Side-chain replacements in a minibinder against a MerR family regulator

An asparagine in a short loop formed a distinctive polar point at the target site, beside helices bearing leucines and charged residues. The target was a MerR family transcriptional regulator from Gammaproteobacteria, possibly a single domain, and the binder had 71 residues. All structures and binding effects were computed, and none was tested experimentally.

Target: MNITVKTLTGTVLDDRVHLSLEEVCEACSVRTDWVVDLVNEGILEPSGDRRTEWKFSGSVLSRVQVARRLQSDLGINLAGIALAIDLLEEIEKMRCRLRGAHRESLNPEWPHR

Starting binder: MKFKFKTREELKKELIEFIRENFEEEGIDEEILLIIAAAKYVNANESKDEEKAEKAAEEINELIEKFKKKK

Folding the sequences together gives this model.
């Protein structure tokens, strides 16, 4: 079932896509309670008042992937991951300003080793 | 070097401002290392591991000093 994840990750990253909590978990192969922890930490900001009504934009899939990689690579808690994501996004903003028309894709580049 | 206990929000604001003032395309690897050190600091503070927090704070300061040598 690896085609479905690639389709969601590669094809739909815009505001027209609304994913439920279950759909985010299936797309990224992560546990529901972990995604709830991301919301509670402020890493993900769904619309909706209740967990059953939560709607995530397709763009959250990249944040989930980055959060998972940071946790697996660094072995740190979500508080540290939240700070890292915020700072990485600031760096990406600075890169985009310097390169303007060049980097339309928002797939974050991890540093080379 | 004195590194007082900082909240995640205080550290975030300071490092965002530092990155904005010192950003260079050739320095991205060093900025990534700074981000990793900052994340470890927050992790250690949440875990109440004072030794790890102090070690991470030293790494942050060392990286900031390296950036300052570029001027």
């Amino acid at each position: 079932m690896n085609i479905t994840v690639k389709t969601l990750t590669g094809t739909v990253l815009d505001d027209r896509v609304h994913l439920s909590l279950e759909e985010v978990c299936e797309a990224c192969s992560v546990r529901t309670d972990w995604v709830v922890d991301l919301v509670n930490e402020g890493i993900l900001e769904p619309s909706g008042d209740r967990r059953t009504e939560w709607k995530f934009s397709g763009s959250v899939l990249s944040r989930v992937q980055v959060a998972r990689r940071l946790q697996s690579d660094l072995g740190i808690n979500l508080a540290g991951i939240a700070l890292a994501i915020d700072l990485l996004e600031e760096i990406e903003k600075m890169r985009c300003r310097l390169r303007g028309a060049h980097r339309e894709s928002l797939n974050p580049e991890w540093p080379h080793r | 070097m004195k590194f007082k206990f900082k909240t995640r929000e205080e550290l975030k604001k300071e490092l965002i401002e530092f990155i904005r003032e010192n950003f260079e395309e050739e320095g991205i690897d060093e900025e990534i290392l700074l981000i990793i050190a900052a994340a470890k600091y927050v992790n250690a503070n949440e875990s109440k591991d004072e030794e790890k927090a102090e070690k991470a704070a030293e790494e942050i300061n060392e990286l900031i000093e390296k950036f300052k040598k570029k001027k």

The binder met the target through two helices and their connecting loop. Each mutant was compared with the parent, the best design up to that point.

With Glu25→Arg engineered into the binder, the target was predicted to find it a much looser partner. This loop glutamate had formed a salt bridge with the target's Arg99. Reversing the charge may have destabilized the starting complex, but the mutant had no reliable pose to inspect.

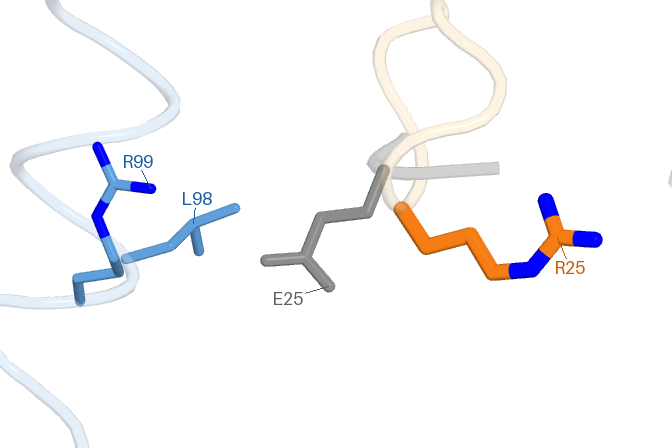
Glu25→Arg near target Leu98 and Arg99, with the old side chain gray, the new one orange and target residues blue. In every panel, a dashed line is a polar contact in that particular model; some don't hold up in repeat predictions, and the text doesn't count them.

Following Glu25→Gln, the binder was expected to bind far less tightly. Its placement was again uncertain. Glutamine is similar in size but neutral, suggesting that the starting design depended on the negative charge.

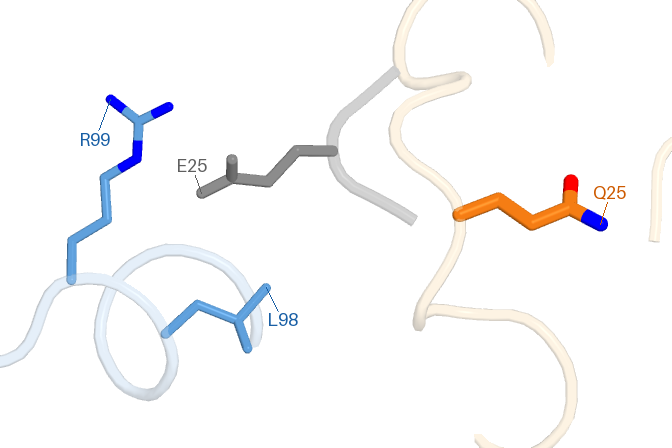
Glu25→Gln near target Leu98 and Arg99, with the mutant overlaid on the earlier pose.

The Glu25→Met/Ala39→Met mutant was classified as strongly affinity-reducing in the models. No dependable pose emerged. Methionine might have crowded the target's Gly80, against which the binder's Ala39 had rested, but losing Glu25 could alone explain the result.

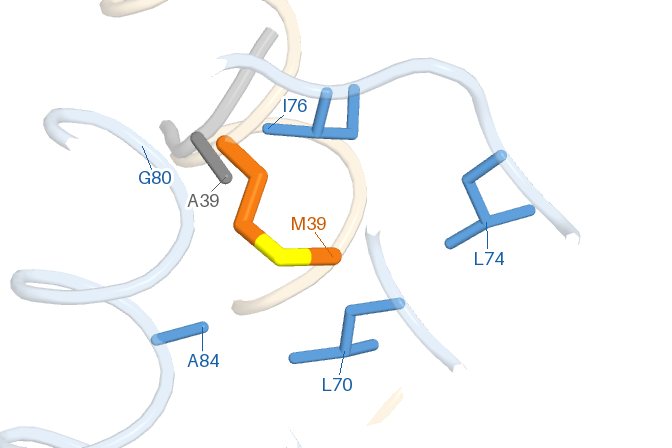
Ala39→Met among target Leu70, Leu74, Ile76, Gly80 and Ala84.

With Glu31→Phe/Lys40→Arg in place, the parent was predicted to be outperformed. In the second helix, Glu31 had only grazed the target's Ile91, whereas phenylalanine packed against it. Arg40 brushed target Leu74, where lysine had made no lasting contact. The nonpolar pairing at Ile91 plausibly helped, although neither replacement was isolated. Both were carried forward.

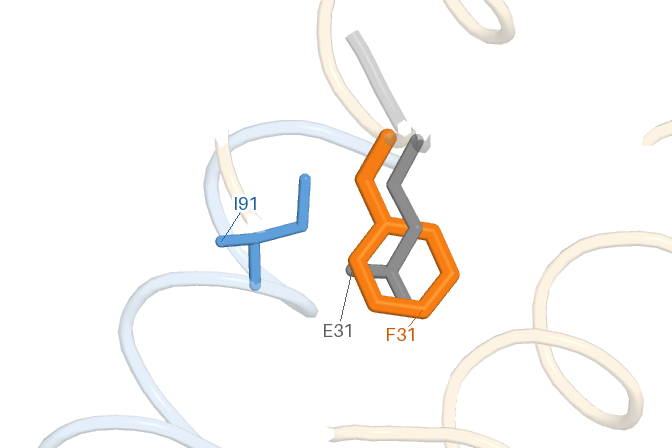
Glu31→Phe beside target Ile91.

The computed consequence of Arg8→Leu/Phe31→Trp was preserved binding. In the first helix, Arg8 had formed a salt bridge with target Glu41, hydrogen-bonded to the backbone of Ala79 and packed against Ala79 and Leu83. Leucine retained only Leu83, while tryptophan still met target Ile91. Those polar bonds appeared dispensable unless tryptophan compensated. The parent was kept.

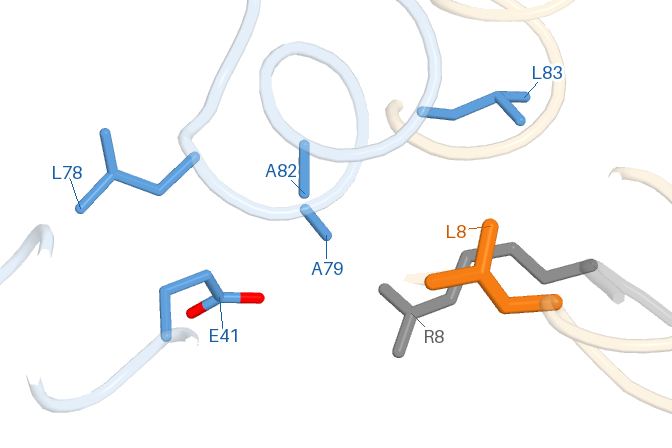
Arg8→Leu near target Glu41, Ala79 and Leu83.

Once Phe23→Gln was introduced, the target was expected to find the binder a looser partner. The loop phenylalanine had covered the target's Ile91, Met94, Arg95 and Leu98. Glutamine kept Met94 and hydrogen-bonded to Arg97, and the binder's Glu25 lost its salt bridge. The new bond apparently could not replace broad nonpolar packing.

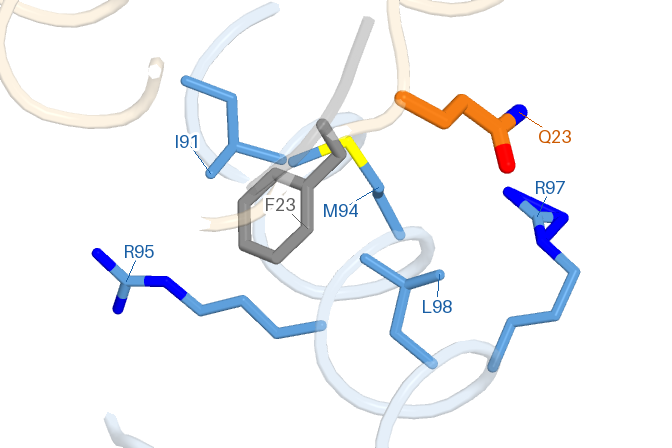
Phe23→Gln among target Ile91, Met94, Arg95, Arg97 and Leu98.

After Ile28→Leu/Val42→Met, the binder was predicted to bind about as tightly as the parent. Position 28 kept target Arg95 but left Ile91, and position 42 moved from target Ala79 and Gly80 to Leu83. These second-helix replacements seemed to trade comparable nonpolar contacts, and neither was retained.

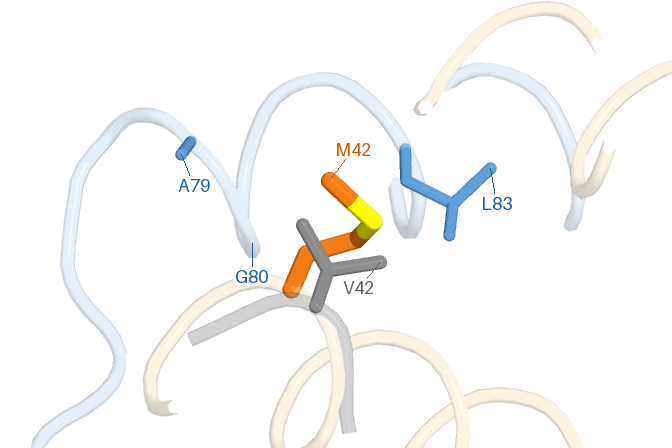
Val42→Met near target Ala79, Gly80 and Leu83.

The Ile35→Val mutant was computed to be affinity-enhancing. Valine, smaller by a methylene group, kept the target's Ala84, Leu87 and Leu88 but no longer reached Ile91. The binder's Glu46 also regained contact with target Ala79. A smaller side chain may have let the second helix seat more comfortably, though the contacts did not establish this. The mutant became the parent.

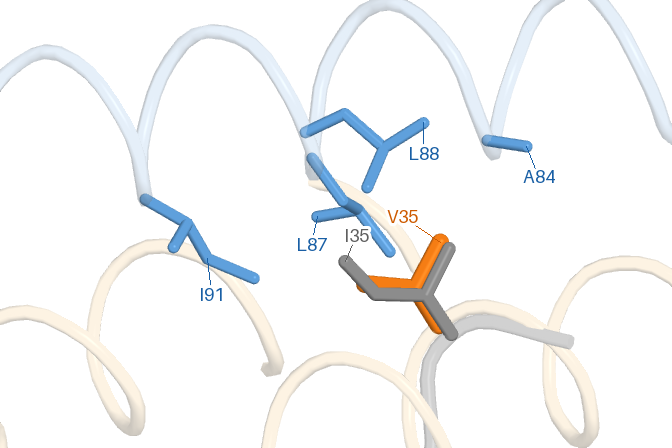
Ile35→Val against target Ala84, Leu87, Leu88 and Ile91.

When Phe23→Met/Arg40→Val went ahead, the parent remained the better predicted binder. Methionine touched target Ile91, Met94 and Arg95 but missed Leu98, and the binder's Glu25 again lost its salt bridge. Valine gave up arginine's slight contact with target Leu74. Losing the ring was a plausible cause, but the effects were not separated.

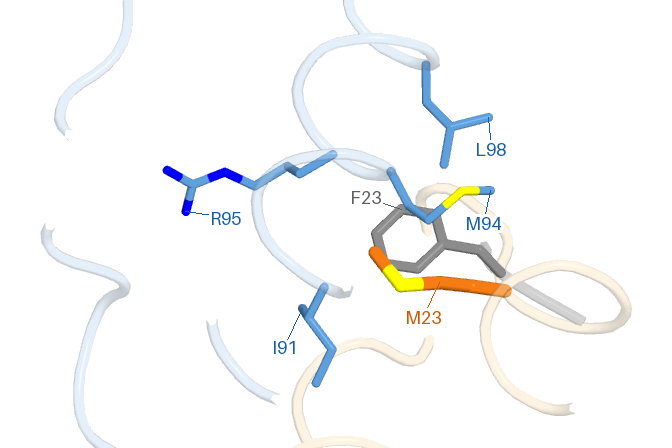
Phe23→Met near target Ile91, Met94, Arg95 and Leu98.

The modeled consequence of Ile16→Leu was essentially unchanged binding. This first-helix position kept its packing on target Glu90 and added Leu87. Either isomer seemed to suit the site, and isoleucine stayed.

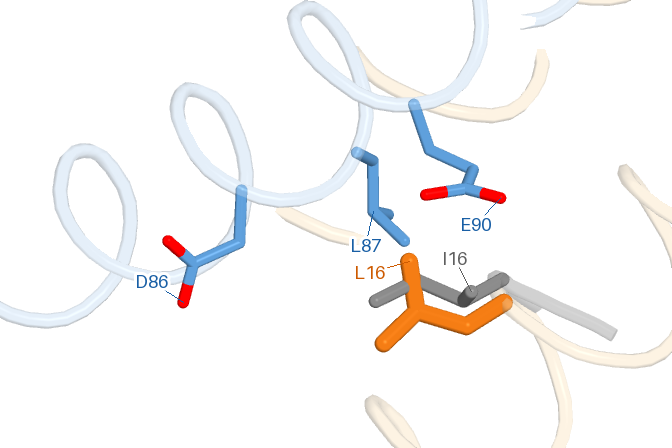
Ile16→Leu near target Asp86, Leu87 and Glu90.

With Arg20→Met/Ile36→Met built in, the target was predicted to find a looser partner. Arg20, in the first helix, had formed a salt bridge with target Glu90, despite the nearby positive Lys93; methionine packed against Met94 instead. In the second helix, position 36 shifted from target Leu74 to Leu70 and Leu88, and the binder's Ala39 lost target Ile76. Either the missing charge pair or the altered packing could have been responsible.

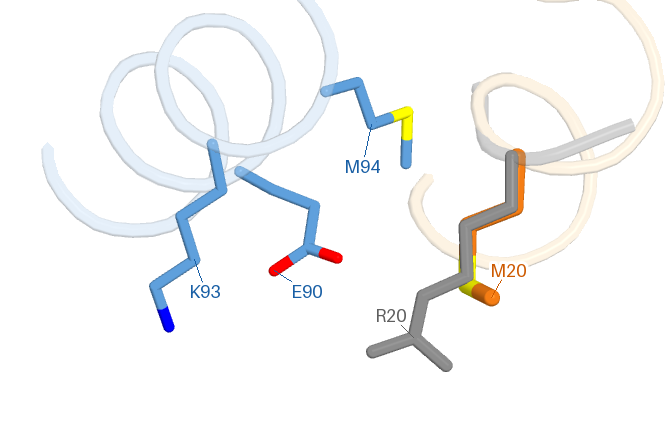
Arg20→Met near target Glu90, Lys93 and Met94.

Following Leu15→Phe/Ser47→Asp, the binder was expected to bind more tightly. Phenylalanine, in the first helix, met target Leu87 as leucine had, perhaps covering it more fully. In the second helix, aspartate hydrogen-bonded to the target's loop residue Asn77, which serine had scarcely reached. Their individual shares were unresolved, and both entered the parent.

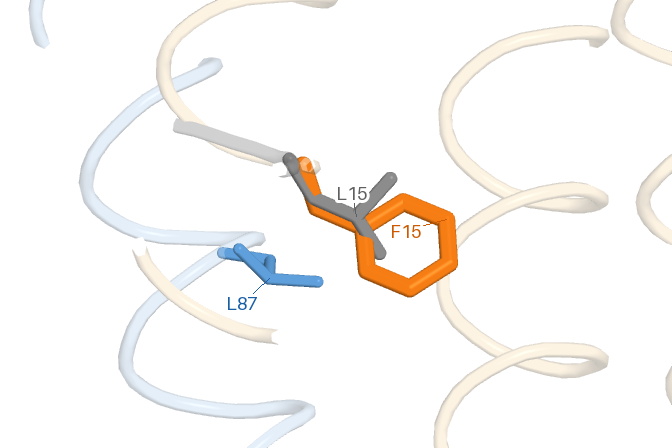
Leu15→Phe beside target Leu87.

The Phe23→Tyr mutant was classified as affinity-neutral by prediction. Tyrosine lost target Ile91 but kept Met94, Arg95 and Leu98. Its retention of Leu98, unlike glutamine and methionine, supported a preference for an aromatic ring. Phenylalanine remained.

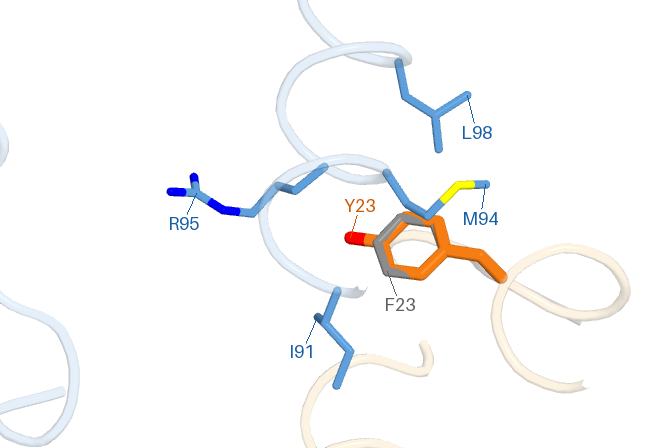
Phe23→Tyr among target Ile91, Met94, Arg95 and Leu98.

With Arg8→Met/Glu25→Arg applied, the parent was predicted to be matched. Met8 kept only target Leu83, while Arg25 packed against target Leu98 despite the like charge of Arg99. The same reversal had been severely unfavorable in the starting design, so the intervening replacements may have reduced reliance on this salt bridge. The parent was unchanged.

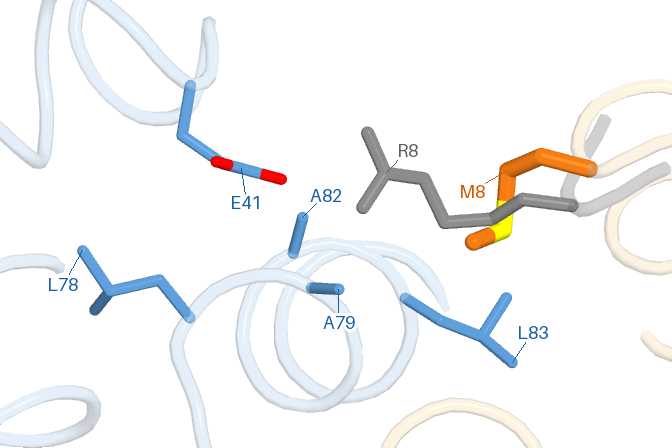
Arg8→Met near target Glu41, Ala79 and Leu83.

The expected consequence of Arg8→Met alone was preserved binding. Packing on target Leu83 persisted without the bonds to Glu41 and Ala79, and the binder's Asp47 lost its hydrogen bond to target Asn77. None of these polar bonds appeared essential here. Arginine was kept.

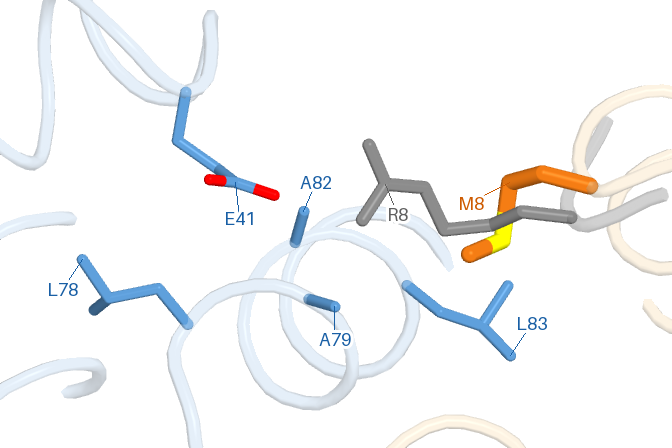
Arg8→Met alone, near target Glu41, Ala79 and Leu83.

When Glu46→Val was engineered in, the target was predicted to find an equivalent partner. Glutamate had packed against target Ala79, whereas valine only skimmed Ala79 and Asn77, and the binder's Asp47 again lost its hydrogen bond. This part of the second helix seemed tolerant, and the replacement was not adopted.

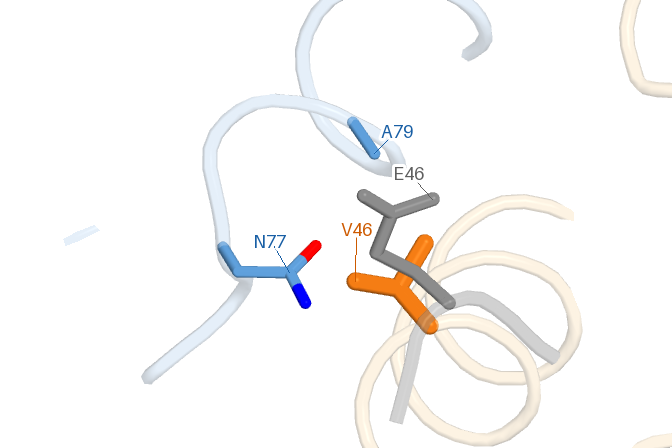
Glu46→Val near target Asn77 and Ala79.

After Ile36→Gln/Ala38→Ile, the binder was computed to bind far less tightly. Glutamine abandoned target Leu74 and only grazed Trp110. Ile38 pressed against target Leu83 and Leu87, which alanine had hardly touched, while the binder's Ala39 lost target Ile76. Lost nonpolar packing, crowding or both may have displaced the second helix.

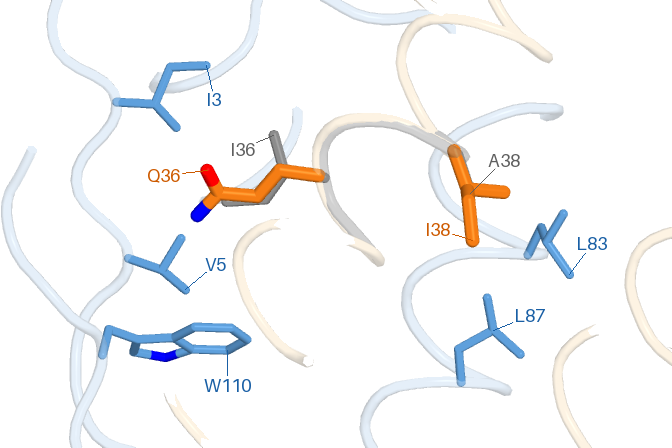
Ile36→Gln/Ala38→Ile near target Leu83, Leu87 and Trp110, with the parent overlaid on the new pose.

The Ile19→Tyr mutant was predicted to be affinity-reducing. In the first helix, isoleucine had packed against target Leu87 and Ile91. Tyrosine kept Ile91 but exchanged Leu87 for Met94, and the binder's Arg20 lost its packing on target Glu90. The ring was probably too bulky for this position, and the parent stood.

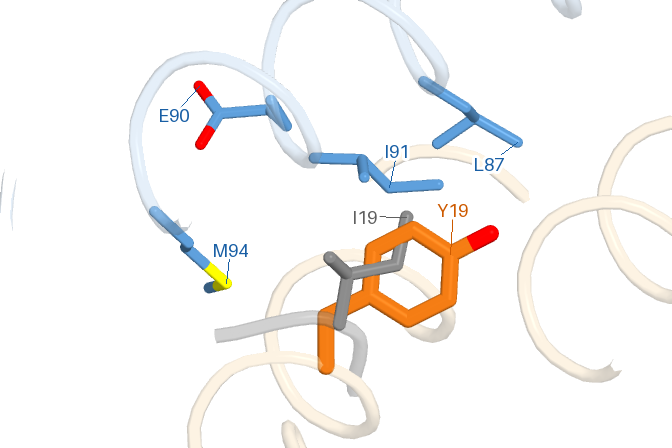
Ile19→Tyr among target Leu87, Glu90, Ile91 and Met94.

The best design overall carried Leu15→Phe/Glu31→Phe/Ile35→Val/Lys40→Arg/Ser47→Asp. It had a confidently modeled interface and far better predicted binding than the starting design.

Final binder: MKFKFKTREELKKEFIEFIRENFEEEGIDEFILLVIAAARYVNANEDKDEEKAEKAAEEINELIEKFKKKK

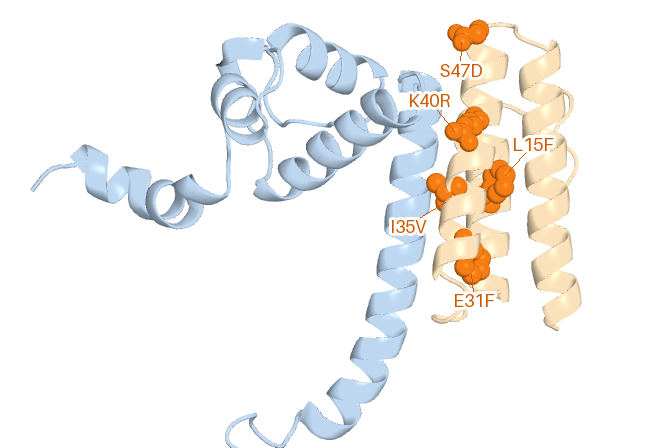
The final complex, with the target pale blue, the binder pale orange and side chains differing from the start as orange spheres.

Overall, the predictions favored well-fitted nonpolar side chains along the target's helix from Ala84 to Leu98. On the binder, this meant an aromatic ring at 23, isoleucine rather than tyrosine at 19 and valine rather than isoleucine at 35. Phe15 and Phe31, facing target Leu87 and Ile91, were also favored, although each arrived with another replacement. Paired mutants gave tentative support to keeping the binder's Ile36 against target Leu74, a small residue at 38 and Arg20 opposite target Glu90.

The binder's Asn43 hydrogen-bonded to target Asn77 in both the starting and final models but was never varied, and the evidence on Ala39 was inconclusive. Binder positions 8, 16, 28, 42 and 46 tolerated the alternatives tried. The predictions argued against a nonaromatic residue at 23, added bulk at 19, a polar 36 combined with a larger 38, and removal of Glu25 opposite target Arg99 before the rest of the interface had been improved.